# Shaping a nanobody against a RelE/ParE family toxin

How do you cover a surface where oily side chains lie beside charged and polar ones? Burying hydrocarbon is generally favorable, but taking water away from a charge is costly unless a partner replaces it. That is the problem posed by this mostly helical site on a type II toxin-antitoxin system RelE/ParE family toxin from Lactobacillaceae. All structures and binding outcomes here are computer predictions, not measurements.

Target sequence: MYQIQYSKSFAASLSKTINYWEKQLKLSDKAITKYVSLIYRNINLLSEYPYISEDVSKKYHFNKSTYRITIGNQYCIFYRVDEHKKIVQIGSLFNNRQMRIKF

Starting nanobody: EVQLVESGGGLVQPGGSLTLSCAASGFSLILYSGAWYRQAPGKKRELVAGIDFLGITNYMDSVKGRFTISRDNAKNSVYLQMNSLRAEDTAVYYCAAKNIFFPTLEYWGQGTLVTVSS

Here is the predicted structure of the unmutated complex.
């Protein structure tokens, strides 16, 4: 069982994404809550199944083993596993069409 | 500028009802769980009711069936409907909000007094 740790990059990208949903897409509070719940549930699965996804470090040019989970059909979250400490480190939330994304 | 403000407290007779409101300003409640705590004179602060960001609720045993916690994210508010009030419900009631991703990011209101007396 792994502990989930949220990075500053996750906090920033989540805030930016929610602002985009609210201000640009004009999504309702219920729709935004549904997306947030999908994010929360998918991340929490990683506490038991940290290796459920494939290593994507080569695809995105990371120097460390980096994994990606999908949220619905449009968004992804990077994560990394510290096996020694049993920690899953949550990185950026991004739209799956983006080409250049930092962890 | 970030705060939670409770309202709706007051004096009420046994068997009466009150609705407490908790309005957030300076931040959105959408990423937060909400809760109502209470503290009577000489007693420890105790959790009365909680509501997570999805709307799933929990209650202390002594208030089940009498109190209802709810939230309205469009009004950026959490509510506590208190029915069938008893003298032992007399306390200062506090609203709290805790971020679902960053638990150390939490806010508390100033409290609102509820007095149940004949």
């Amino acid at each position: 069982m792994y502990q989930i740790q949220y990075s500053k990059s996750f906090a920033a990208s989540l805030s930016k994404t929610i602002n985009y949903w609210e201000k640009q897409l004009k999504l309702s509070d219920k729709a935004i809550t549904k997306y947030v719940s999908l994010i929360y549930r998918n991340i929490n699965l990683l506490s038991e199944y940290p290796y459920i996804s494939e290593d994507v470090s080569k695809k995105y040019h990371f120097n460390k083993s980096t994994y990606r989970i999908t949220i619905g059909n449009q968004y992804c979250i990077f994560y990394r596993v510290d096996e020694h400490k049993k920690i899953v480190q949550i990185g950026s939330l991004f739209n799956n069409r983006q080409m250049r994304i930092k962890f | 500028e970030v705060q939670l403000v409770e309202s709706g407290g007051g004096l009420v007779q046994p068997g009466g009802s009150l609705t407490l409101s908790c309005a957030a300003s300076g931040f959105s409640l959408i990423l937060y769980s909400g809760a109502w705590y209470r503290q009577a004179p000489g007693k420890k602060r105790e959790l009365v009711a909680g509501i997570d960001f999805l709307g799933i609720t929990n209650y202390m045993d002594s208030v089940k069936g009498r109190f209802t916690i709810s939230r309205d994210n469009a009004k950026n508010s959490v509510y506590l409907q208190m029915n069938s009030l008893r003298a032992e419900d007399t306390a200062v009631y506090y609203c709290a909000a805790k971020n679902i991703f960053f638990p150390t990011l939490e806010y508390w209101g100033q409290g609102t007094l509820v007095t149940v007396s004949s």

Numbering runs sequentially along each chain and follows no antibody scheme. At the start, the binder's CDR1 loop sets I30 against target D29 and I32, and L31 against target L14, I18 and V36. In CDR2, F53 meets target V36, S37 and Y40, while L54 touches S37. In CDR3, I100 rests on target Y40, F101 lies among target Y6, F10, L14 and Y40, and F102 meets target Y6 and A11.

## CDR1 and CDR3

What does L31G+F101Y do to the starting design? Predicted affinity is much lower, and the mutant is set aside. Glycine removes the CDR1 side chain that meets target L14, I18 and V36, while tyrosine adds a hydroxyl to a CDR3 ring in largely nonpolar surroundings. Either could be costly, but the mutant cannot be placed reliably on the target, and the two effects cannot be separated.

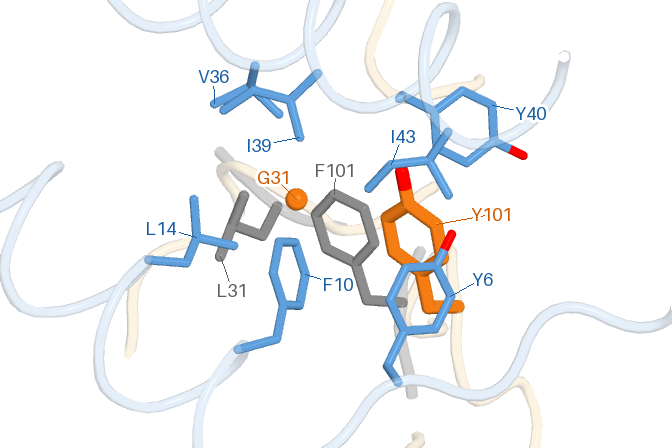
L31G+F101Y is laid onto the earlier design's pose, with old side chains in gray, new ones in orange and target residues, including Y6, F10, L14, V36 and Y40, in blue. These views use one predicted model apiece and draw its polar contacts as dashes; the discussion ignores those that don't recur across predictions.

How does F101D fare on its own? It is computed to be unfavorable, so the starting design stays. Aspartate replaces the ring that touches target Y6, F10, L14 and Y40 with a short, charged group. No dependable pose emerges, but lost nonpolar contact and the cost of burying a charge are likely reasons.

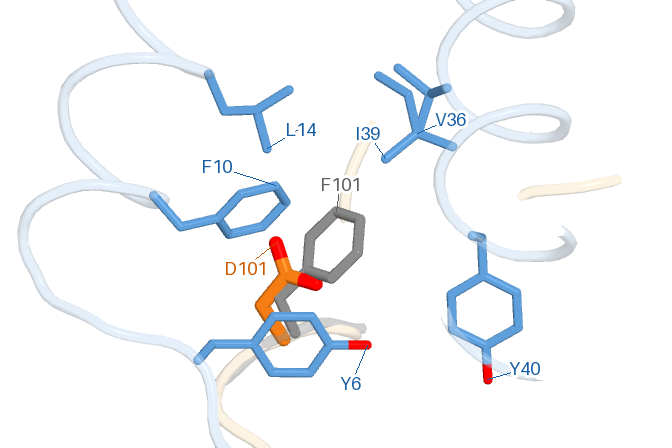
F101D is overlaid on the earlier pose among target Y6, F10, L14 and Y40.

What follows from I30G+L105A? The mutant is predicted to bind more weakly and is dropped. Binder I30 originally leans on target D29 and I32, whereas L105, in CDR3, has no consistent target contact. Losing the isoleucine is the more direct explanation, yet the new pose is uncertain, and L105 could matter by supporting its loop.

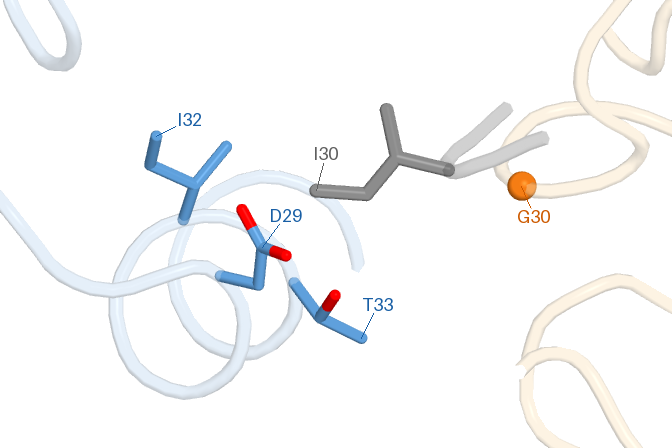
I30G is shown beside target D29, I32 and T33.

What about S33N, further along CDR1? Predicted affinity is higher, making this the best design so far. Neither serine nor asparagine holds a steady contact with the target, although binder F101 now also reaches target I39. Asparagine may influence how the loops settle, but its own contacts do not explain the gain.

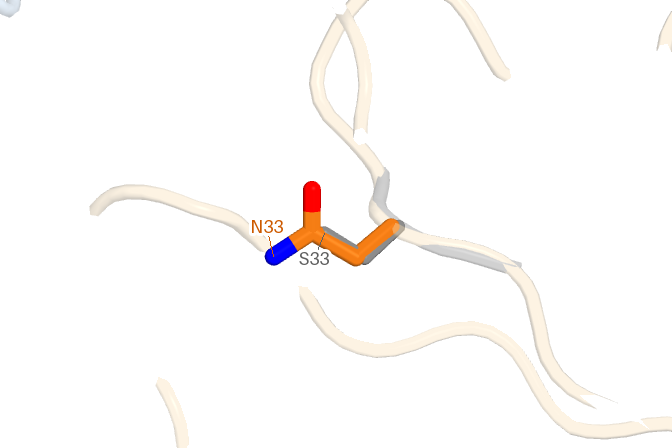
S33N is shown with no target residue near enough to draw.

Does K98R, near the base of CDR3, change anything? Predicted affinity is about the same, so the S33N design keeps K98. Both side chains are positively charged and neither engages the target consistently, which fits a neutral exchange.

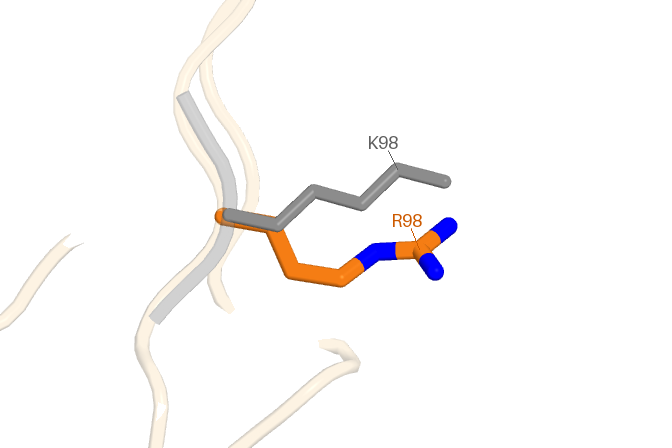
K98R appears without any target residue in drawing range.

How does the design respond to I30N+F101T? It is predicted to bind much more weakly, and neither substitution is kept. Beforehand, binder I30 touches target I32, and F101 contacts target Y6, F10, L14, V36, I39 and Y40. Polar replacements plausibly weaken both hydrophobic patches, though there is no trustworthy pose and no way to divide the loss between them.

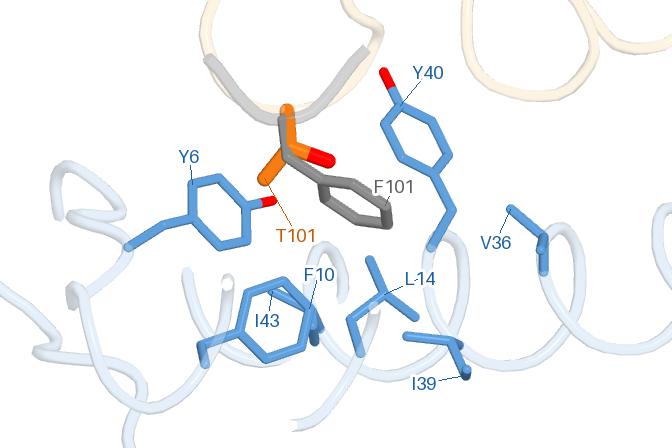
F101T is superimposed on the earlier pose near target Y6, F10, L14, I39 and Y40.

## CDR2 and the helix it faces

What happens with L54E? The substitution is computed to be favorable and joins S33N in the best design so far. Leucine only grazes target T33 and S37. Glutamate lies against S37, makes a hydrogen bond to it and forms a salt bridge with target R41. A carboxylate can pair with both a hydroxyl and a positive charge, so it probably suits this polar stretch better than a hydrocarbon does.

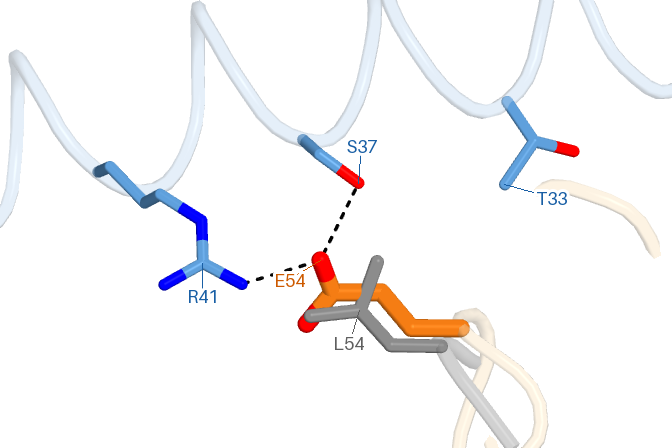
L54E is shown with target T33, S37 and R41.

## Back to the CDR3 and CDR1 contacts

Where does I100Q+F101V lead? Predicted affinity is far lower, and the pair is discarded. Glutamine puts a polar amide where isoleucine rests on target Y40, and valine has much less reach than the ring it replaces. Both could loosen the hold of CDR3 around Y40, but the mutant's binding geometry is unresolved.

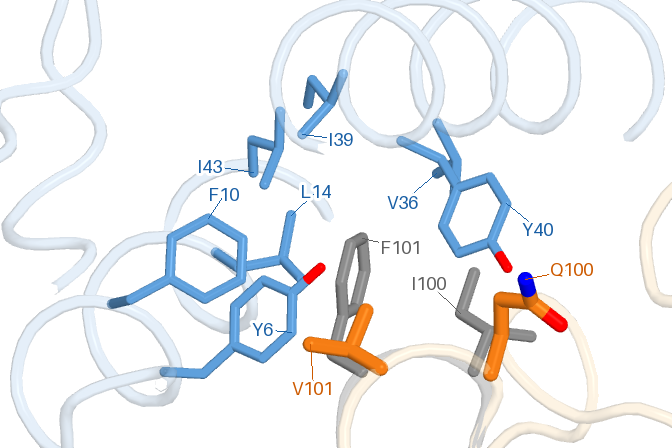
I100Q+F101V is laid onto the earlier pose beside target Y6, F10, L14 and Y40.

What is the effect of I30Y+L31I? This mutant is predicted to bind more tightly, and both substitutions are carried forward with S33N and L54E. Where binder I30 touches only target I32, Y30 spreads across I18, D29 and I32. Binder I31 retains the leucine's contacts with target L14 and V36 but gives up I18. In the binder's framework, N73 gains a hydrogen bond to target D29. The broader coverage by tyrosine is a plausible contributor, but the credit belongs to the pair.

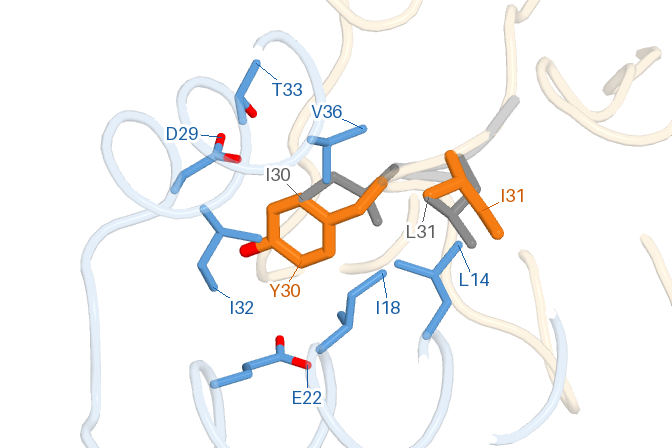
I30Y+L31I is shown with target residues including L14, I18, D29, I32 and V36.

How does F101V behave by itself? It is computed to be strongly unfavorable, so F101 stays. The phenyl ring spans target Y6, F10, L14, I39 and Y40, while the valine mutant has no well-defined placement. Since valine is also hydrophobic, this position appears to need the size or flat shape of the ring as well as its oiliness.

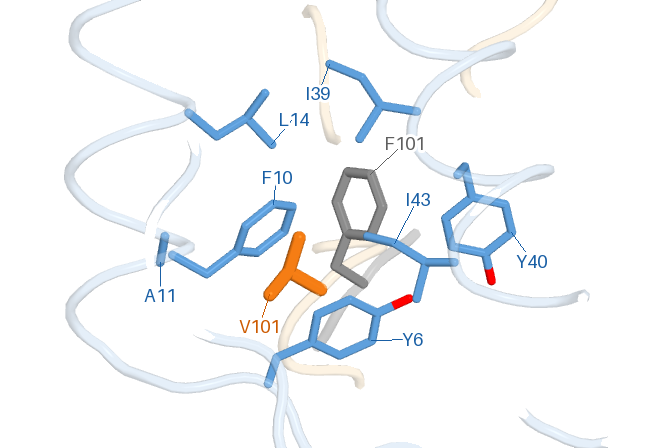
F101V is shown among target Y6, F10, L14, I39 and Y40.

What does a positive charge in CDR1, through Y30R, bring? Predicted affinity is lower, and tyrosine is retained. Arginine forms salt bridges with target E22 and D29 and still lies against I32, but it loses the contact with I18. Salt bridges near a protein's surface compete with water, so they may not repay the loss of the ring's packing.

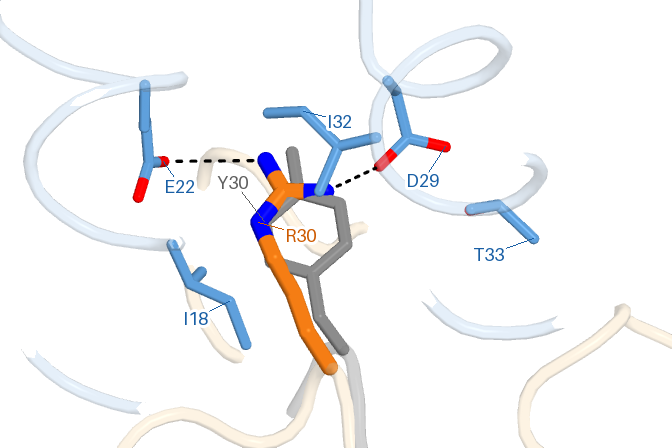
Y30R is shown near target I18, E22, D29 and I32.

And with lysine there, as Y30K? The mutant is predicted to bind far more weakly than the best design so far, which again keeps Y30. Lysine also pairs with target E22 and D29, but it loses the packing against both I18 and I32. Binder F101 picks up target V36 without making up the difference. Across tyrosine, arginine and lysine, the outcome seems to follow how much nonpolar contact survives at position 30.

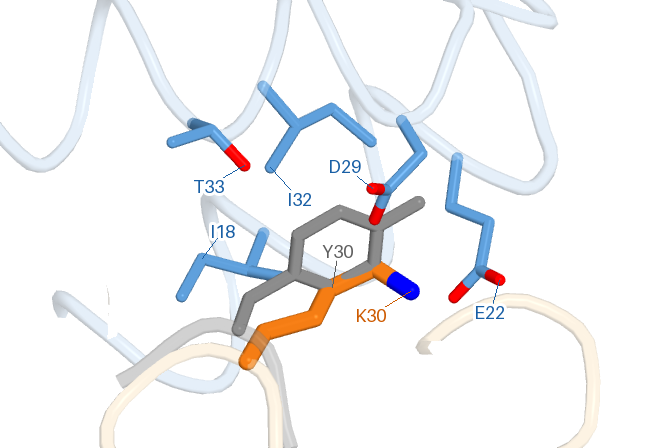
Y30K is shown near target I18, E22, D29 and I32.

What comes of exchanging rings in Y30H+F101Y? The combination is computed to be highly unfavorable and is not adopted. Histidine offers a smaller, more polar ring to target I18, D29 and I32, while tyrosine brings a hydroxyl toward the cluster around target F10 and L14. No reliable pose shows what either does. As in its earlier appearance, F101Y has a companion substitution, so its individual cost is unknown.

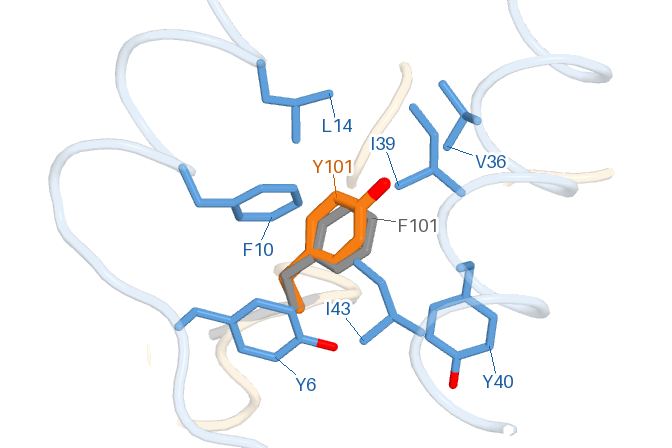
F101Y is overlaid on the earlier pose with target Y6, F10, L14, I39 and Y40.

## Around target Y40

How does I100G affect the design? Predicted affinity is much lower, so I100 remains. Glycine has no side chain to lay against target Y40, and it also makes a backbone more flexible. With the mutant's pose in doubt, lost contact and a looser CDR3 are both possible explanations.

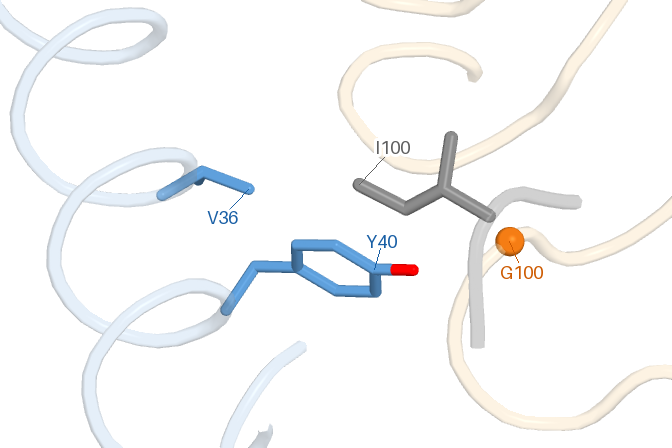
I100G is shown beside target V36 and Y40.

What does F53Y do in CDR2? The mutant is predicted to bind much more weakly and is left behind. Phenylalanine sits against target V36, S37 and Y40, whereas the tyrosine version cannot be positioned with confidence. The only chemical difference is a hydroxyl, which suggests that the ring's tip lacks either room or a hydrogen-bonding partner.

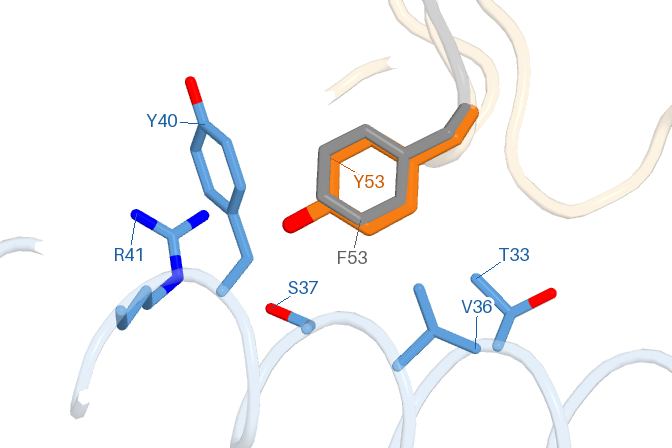
F53Y is shown with target T33, V36, S37, Y40 and R41.

How does I100T compare with the best design so far? It is computed to be strongly unfavorable, and isoleucine stays. Threonine branches next to the backbone as isoleucine does, but it is shorter and polar, and it makes no lasting contact with target Y40. Binder N73 also loses its hydrogen bond and packing with target D29, while F101 gains target V36. These distant changes suggest a shift in how the nanobody sits.

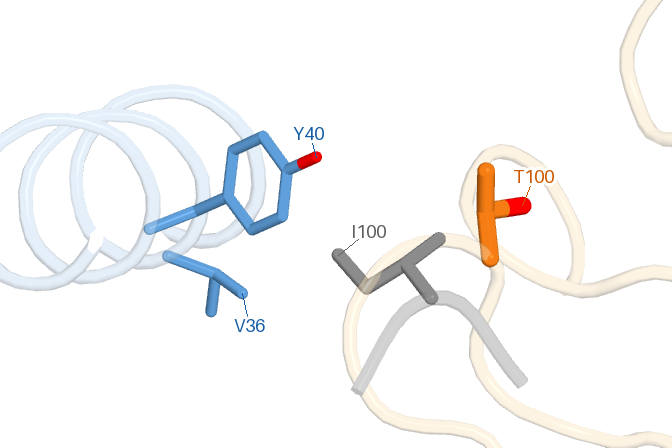
I100T is shown next to target V36 and Y40.

What if the side chain grows, as in I100F? Predicted affinity is far lower, and the substitution is not kept. Phenylalanine still meets target Y40, and binder Y30 and F101 gain target E22 and V36, respectively. However, packing is lost between binder F53 and target S37, binder N73 and target D29, and binder F101 and target I39. The bulkier ring may keep its own contact at the expense of the fit elsewhere.

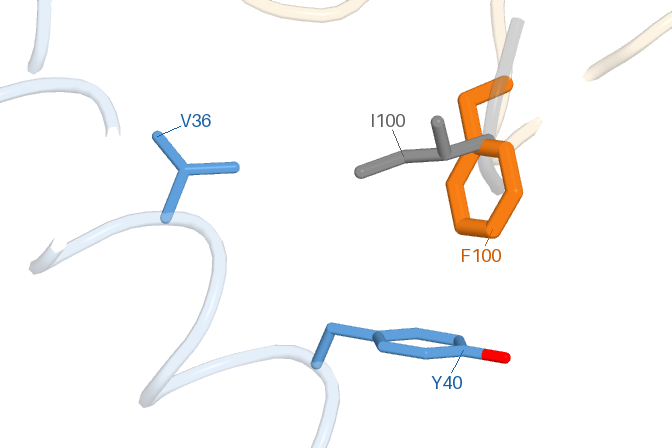
I100F is shown alongside target V36 and Y40.

## The whole interface

The best design overall is I30Y+L31I+S33N+L54E. It is predicted to bind much more tightly than the starting nanobody, and its interface is modelled with confidence.

Final sequence: EVQLVESGGGLVQPGGSLTLSCAASGFSLYIYNGAWYRQAPGKKRELVAGIDFEGITNYMDSVKGRFTISRDNAKNSVYLQMNSLRAEDTAVYYCAAKNIFFPTLEYWGQGTLVTVSS

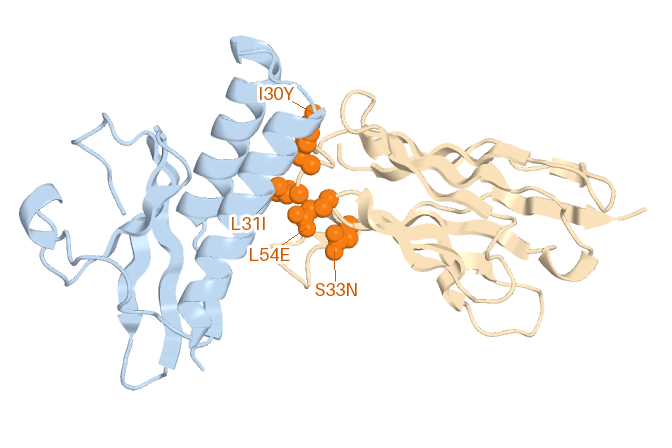
The final complex shows the target in pale blue and the binder in pale orange, with the side chains of I30Y+L31I+S33N+L54E as orange spheres.

The predictions favor a closely fitted hydrophobic center. Binder position 101 prefers phenylalanine against target Y6, F10, L14, I39 and Y40, and position 53 prefers phenylalanine against target V36, S37 and Y40. Position 100 does best with a medium-sized aliphatic side chain, isoleucine, on target Y40. Binder F102 covers target Y6 and A11, although no mutant tests its importance.

Around that center, the predictions favor Y30 and I31 together, covering target L14, I18, I32 and V36, and glutamate at position 54, pairing with target S37 and R41. Framework N73 adds a hydrogen bond to target D29, and binder N33 is favored without any steady contact of its own.

They argue against valine or aspartate at 101, a hydroxyl on the ring at 53, and glycine, threonine or a bulky ring at 100. They also discourage trading the ring at 30 for a positive charge. On this target, a new salt bridge is predicted to help where it replaces a marginal contact, but not where it displaces good nonpolar packing.